# Nanobody recognition of DNA polymerase III subunit chi

The target is bacterial DNA polymerase III subunit chi: MVETMTEVIFVEVAASRMEMRACEIAEHTYAQGERLQIIAIDEEQAARLDDLLWTYKPDNFVPHGLWKSMDNESGQPVVITTRKERVPGIASLLTMDYCPVEMVQQFSKVIHVVVVDNQERLEASRRYWTLLKDAGFSLRHQKR

The starting binder is a nanobody, numbered sequentially along its chain: EVQLVESGGGLVQAGGSLRLSCVASGISSSLNSMAWYRQPPGNERDWVATILGDITYYADSVKGRFTVSRDNAKNTLYLQMNSLEPEDTATYYCWDMLRAIWGQGTLVTVSS

Structure prediction before any mutation:
Amino acid sequence: MVETMTEVIFVEVAASRMEMRACEIAEHTYAQGERLQIIAIDEEQAARLDDLLWTYKPDNFVPHGLWKSMDNESGQPVVITTRKERVPGIASLLTMDYCPVEMVQQFSKVIHVVVVDNQERLEASRRYWTLLKDAGFSLRHQKR
Amino acid sequence: EVQLVESGGGLVQAGGSLRLSCVASGISSSLNSMAWYRQPPGNERDWVATILGDITYYADSVKGRFTVSRDNAKNTLYLQMNSLEPEDTATYYCWDMLRAIWGQGTLVTVSS
């Protein structure tokens, strides 16, 4: 039996562009007919992402919502969470946090944002790459 | 506004032990992605240890002697340092990896 393998994509970004890049990824994922879970680092970032998706491109709507609980799941194509818990029925994750292996493996695709203009963050992403590689994930690096 | 405050540093004899604390304020979420760094006198800041959720890993120079842990109820990150050597003398910093926020540091001096 062949198990589904999670593909983890490391996407490079400047620190000032992190949230805009998340919106670009959400737009692309939605255009492909796929749902996306975005894990924000906290409620403040979740609120900023929610607002930015409404204002990002006035002529190009990306339906989205903040997920507070299972009772509040509305089936929106893009769901923003702060909990490190998979929204049922979503196979793609964009994480602004470093997620443990056990969570990463629940998805078909995981996008990790690599901040390239801060030396310590870049080094942390390199260590995270090694962690995921040693755990057996399929890894891909994507420049801007 | 997020702040990190280290404590627990001091003077200790070689072979001794010390536990550092890093208390986070202004954060209500868990300390999921945190690290410890140290800066020896007159040198650059060096990585010591990282905690990502339940996963921990360490620089080779401290592996087996240092243990990082977290108490989310107290918003506190710990660094347990055993079998201390004079080469461990440094100012120790905690670092919030996602917010890129450093604490003020706590000085550890290990005498021979």

All structures and effects described here are model-based predictions, and none has been tested by experiment.

## 1. S33->N + L98->F

For the S33->N + L98->F variant, predicted binding to the target deteriorates sharply. In the starting binder, S33 of CDR1 hydrogen-bonds to target D97 and rests against target Y98. L98 of CDR3 lies against target I41, D97 and Y98, while its backbone bonds to target R121. Both replacements add bulk beside the same target loop, so crowding is plausible, but the variant cannot be placed reliably and their effects cannot be separated. The starting design remains the incumbent, the best so far.

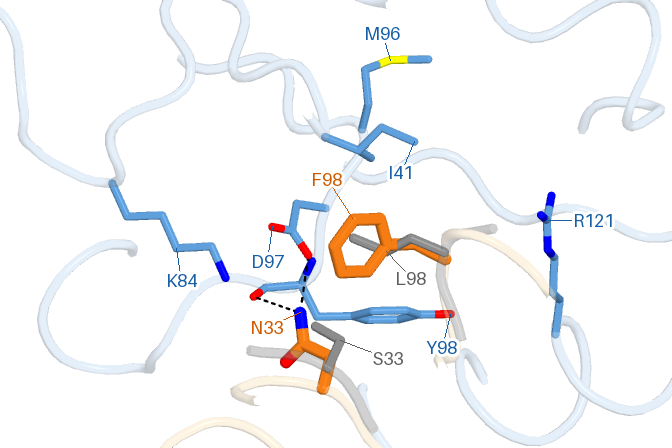
S33->N + L98->F near target I41, D97, Y98 and R121, with old side chains gray, new ones orange and target residues blue. The close-ups each come from a single predicted structure, whose polar contacts are dashed; the text counts only contacts that most of the models share.

## 2. I55->H + L98->G

Once I55->H + L98->G is made, the modelled interaction with the target is strengthened. In CDR2, I55 leans on target L131, whereas H55 meets target P100 and E102 and hydrogen-bonds to the latter, as its polar ring allows. G98 gives up the leucine's side-chain contacts but keeps the backbone bond to target R121.

Nearby, binder S33 gains hydrogen bonds to target K84 and the Y98 backbone, and binder L52 reaches target P100. Binder N32 loses its hydrogen bonds, and binder Y37 leaves target E120. The gain could come from the new polar contact, from extra room at position 98, or both. The pair is carried forward.

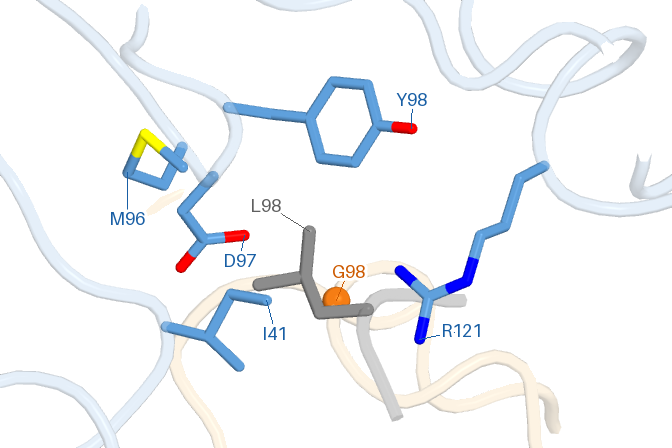
L98->G beside target I41, D97, Y98 and R121.

## 3. S33->N

The S33->N variant shows much poorer predicted binding. Asparagine keeps the serine's hydrogen bonds to target D97 and the Y98 backbone, as well as its contact with Y98, but loses the bond to target K84. That loss may contribute, and the larger amide may fit poorly where a compact hydroxyl suffices. This replacement alone could account for the outcome of variant 1. The incumbent keeps S33.

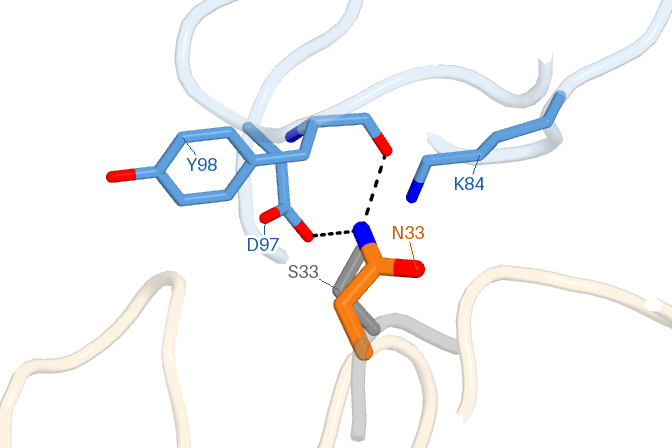
S33->N with target K84, D97 and Y98.

## 4. S33->W

According to the structural model, S33->W greatly decreases binding to the target. No dependable arrangement of the complex emerges. An indole ring is far larger than serine and is unlikely to reproduce its hydrogen bonds to target K84, D97 and the Y98 backbone. Together with the asparagine result, this suggests a site with little spare room. Serine stays.

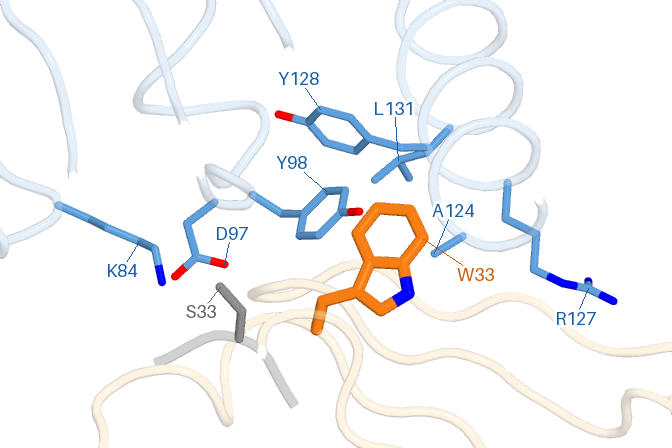
S33->W with target K84, D97, Y98 and Y128.

## 5. R99->S

In terms of predicted binding, R99->S makes the binder far inferior to the incumbent. R99 of CDR3 forms a salt bridge with target D42, which a short, neutral serine cannot replace. The model finds no convincing placement for the variant, so the arginine's reach, its charge or both presumably help to position the loop. R99 is retained.

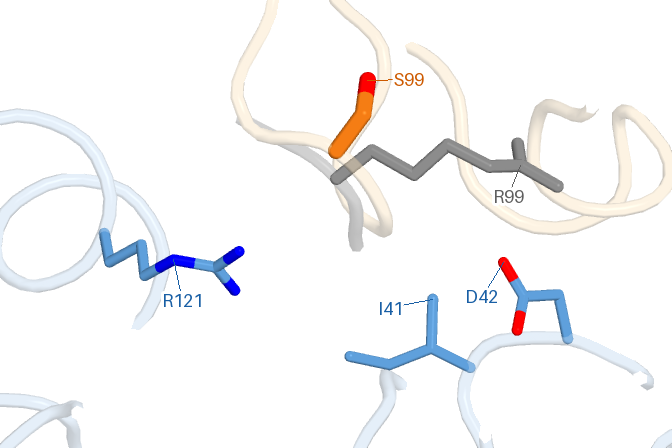
R99->S laid onto the earlier design's pose, near target I41, D42 and R121.

## 6. S29->N + D54->T

For the S29->N + D54->T variant, computed binding to the target deteriorates. S29 of CDR1 only grazes target D42, and N29 has no stable partner. In CDR2, D54 has no stable partner either, but T54 hydrogen-bonds to target E102.

The binder also shifts on the target. Its N32 regains a bond to the target Y98 backbone, but its S33 loses those to target K84 and D97, and its H55 leaves target P100. These losses may outweigh the new bonds, though which replacement causes the shift is unclear. The incumbent stands.

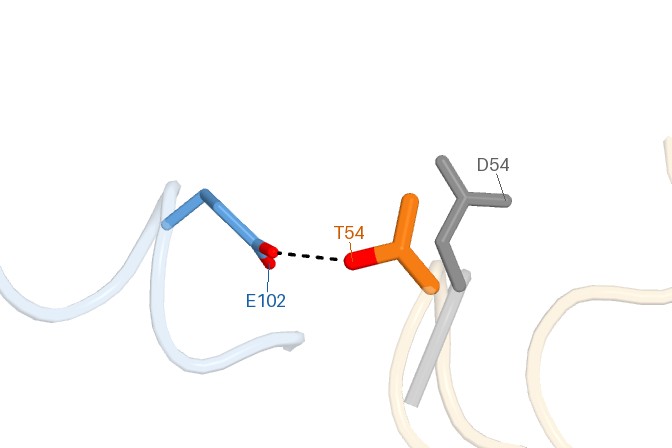
D54->T near target E102, with the old binder laid onto the new pose.

## 7. D54->T + A100->T

Once D54->T + A100->T is made, the predicted interaction is strengthened. Unlike the aspartate, T54 sits against target E102 and hydrogen-bonds to it through both side chain and backbone. Exchanging a negative charge for a hydroxyl is chemically reasonable beside a glutamate. In CDR3, T100 rests against target R121, as the alanine does.

Binder Y37, H55 and Y57 gain contact with target E120, V101 and R127, respectively. Meanwhile binder N32 leaves target K84, and H55 loses its contact with target P100 and its bond to E102. D54->T has now appeared with opposite outcomes, so its companion seems to matter, and neither threonine can be credited alone. Both enter the incumbent.

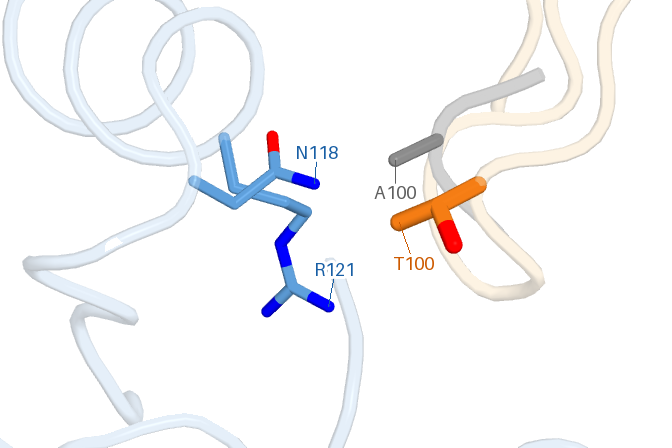
A100->T beside target N118 and R121.

## 8. S33->Y + G98->W

The S33->Y + G98->W variant shows far poorer modelled binding. In the incumbent, S33 hydrogen-bonds to target K84 and the Y98 backbone, while G98 only brushes target I41, D97 and R121. With two large rings in their place, the position of the binder becomes uncertain. Crowding at position 33 would agree with variants 3 and 4, leaving the tryptophan's own effect unknown. Neither replacement is kept.

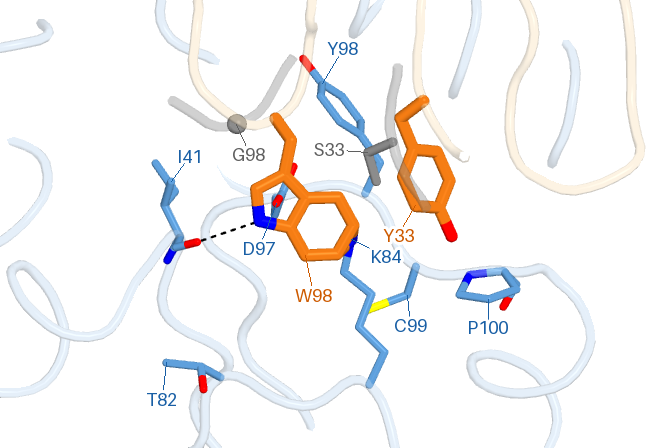
S33->Y + G98->W near target I41, K84, D97 and Y98.

## 9. Y57->M

According to the structural model, Y57->M increases binding to the target. Y57 of CDR2 lies against target R127 and L131, whereas M57 retains only R127. Binder T54 also loses its backbone bond to target E102. A flexible methionine may settle along the arginine's aliphatic stem more easily than a rigid ring, but the contacts themselves do not explain the gain. M57 joins the incumbent.

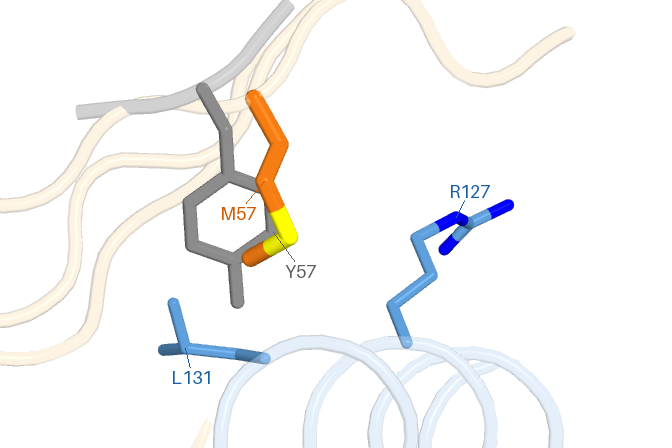
Y57->M with target R127 and L131.

## 10. S33->A + G53->L

In terms of binding the target, S33->A + G53->L is expected to make the binder far inferior to the incumbent. A33 touches target Y98 but lacks the hydroxyl with which serine bonds to target D97. In CDR2, L53 lies against target C99 and P100, where glycine makes only slight contact with P100.

Binder M97 and T100 gain hydrogen bonds to target R121, while the backbone of binder G98 loses its bond to target D97. The added contacts apparently do not compensate for releasing D97, although losing glycine's flexibility could also matter. The incumbent is unchanged.

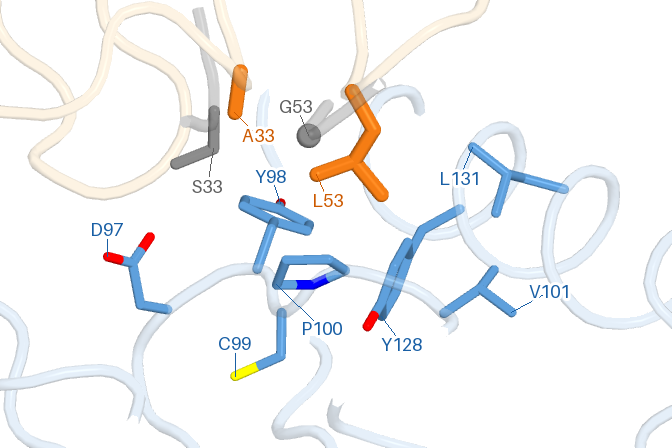
S33->A + G53->L with target D97, Y98, C99 and P100.

## 11. T54->S

For the T54->S variant, predicted binding persists essentially unchanged. In the present incumbent, T54 is only marginally in contact with target E102, while S54 hydrogen-bonds to it. The bond brings no evident benefit, perhaps because water competes for the same groups. Either small hydroxyl side chain seems acceptable, and T54 stays.

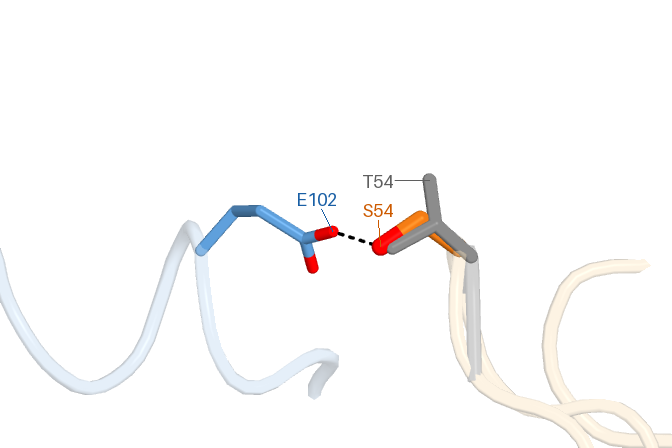
T54->S beside target E102.

## 12. S33->A + L52->N

Once S33->A + L52->N is made, the computed interaction is severely undermined, and the complex has no well-defined arrangement. Alanine again removes the hydroxyl that bonds to target D97. L52 of CDR2 lies against the rings of target Y98 and Y128, a setting better suited to leucine than to a polar amide. Either loss could be responsible, and both replacements are discarded.

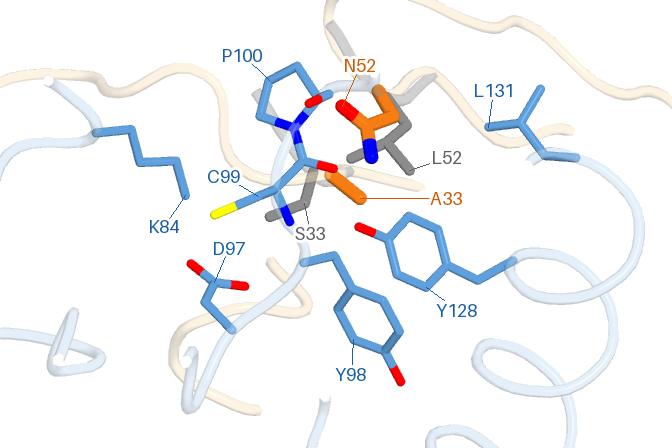
S33->A + L52->N laid onto the earlier design's pose, near target D97, Y98 and Y128.

## 13. S30->N

The S30->N variant shows about the same predicted binding. Neither serine nor asparagine at this CDR1 position makes lasting contact with the target, so exchanging one polar residue for another plausibly matters little. The incumbent retains S30.

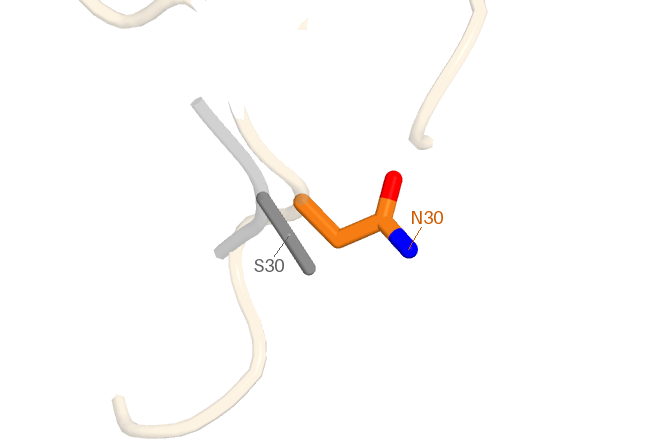
S30->N, with no target residue close enough to be drawn.

## 14. W95->F

According to the structural model, W95->F decreases binding to the target. W95 of CDR3 spans target E120, R121 and A124, but the smaller phenylalanine reaches only E120. Binder Y37 also loses target E120, and binder G98 loses its backbone bond to target D97. The breadth of the indole appears to matter, since aromatic character alone does not cover this helical surface. W95 is kept.

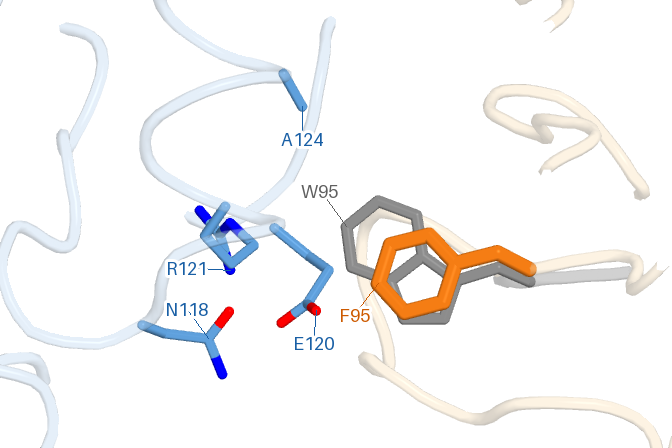
W95->F against target E120, R121 and A124.

## 15. H55->M + G98->H

In terms of modelled binding, H55->M + G98->H makes the binder far inferior to the incumbent. M55 keeps the histidine's contact with target L131 but trades target V101 for P100. G98 offers a backbone bond to target D97. H98 instead lies against target I41, D97 and Y98 and hydrogen-bonds to D97 and R121, and the backbone of binder M97 also bonds to R121.

These richer contacts do not explain the decline. Burying a polar ring or restricting the loop may carry a cost, but the methionine could equally be responsible. The incumbent is retained.

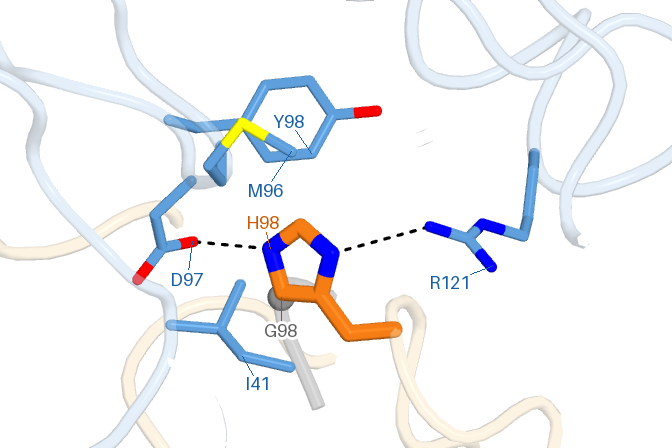
G98->H among target I41, D97, Y98 and R121.

## The resulting binder

The best design is variant 9, which carries D54->T + I55->H + Y57->M + L98->G + A100->T. Its interface is modelled with confidence, and its predicted binding is far better than that of the start.

Its sequence is: EVQLVESGGGLVQAGGSLRLSCVASGISSSLNSMAWYRQPPGNERDWVATILGTHTMYADSVKGRFTVSRDNAKNTLYLQMNSLEPEDTATYYCWDMGRTIWGQGTLVTVSS

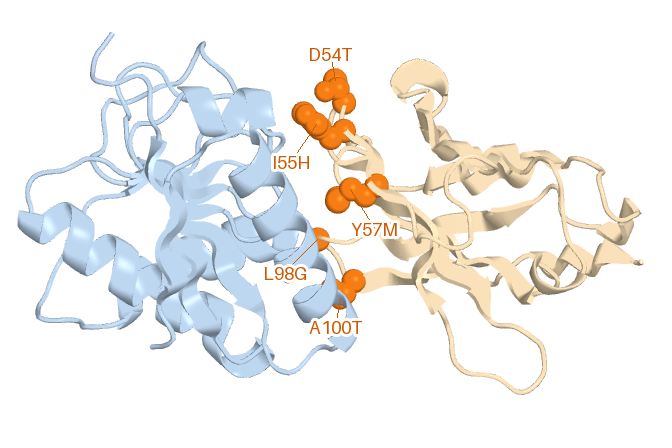
The whole final complex, with the target pale blue, the binder pale orange and side chains that differ from the start as orange spheres.

## What the target asks of a binder

At the target loop containing D97 and Y98, the predictions favor a small hydrogen-bonding residue at binder position 33. Every variant lacking this serine fares much worse, although only asparagine and tryptophan are tested alone. Binder L52 and M97 supply nonpolar contact with target Y98, and L52 also meets target Y128. Glycine at binder position 98 lets the backbone bond to target D97, though its advantage is seen only in paired replacements.

Along the target helix, the predictions favor a broad W95 over E120, R121 and A124, and methionine over tyrosine at binder position 57, beside R127. Framework residues Y37 and W102 adjoin target E120, and W47 adjoins R127. Binder H55, against target V101 and L131, and T100, against target R121, belong to favorable pairs. Arginine is preferred to serine at binder position 99, although in the final model it rests against target I41 and its earlier salt bridge with D42 is absent.

Binder positions 30 and 54 tolerate the conservative polar exchanges tried. The changes to avoid are enlarging S33, shrinking W95 and exchanging R99 for a short neutral residue, while removing the S33 hydroxyl or filling position 98 warrants caution. Additional contacts alone are a poor guide to predicted binding at this surface.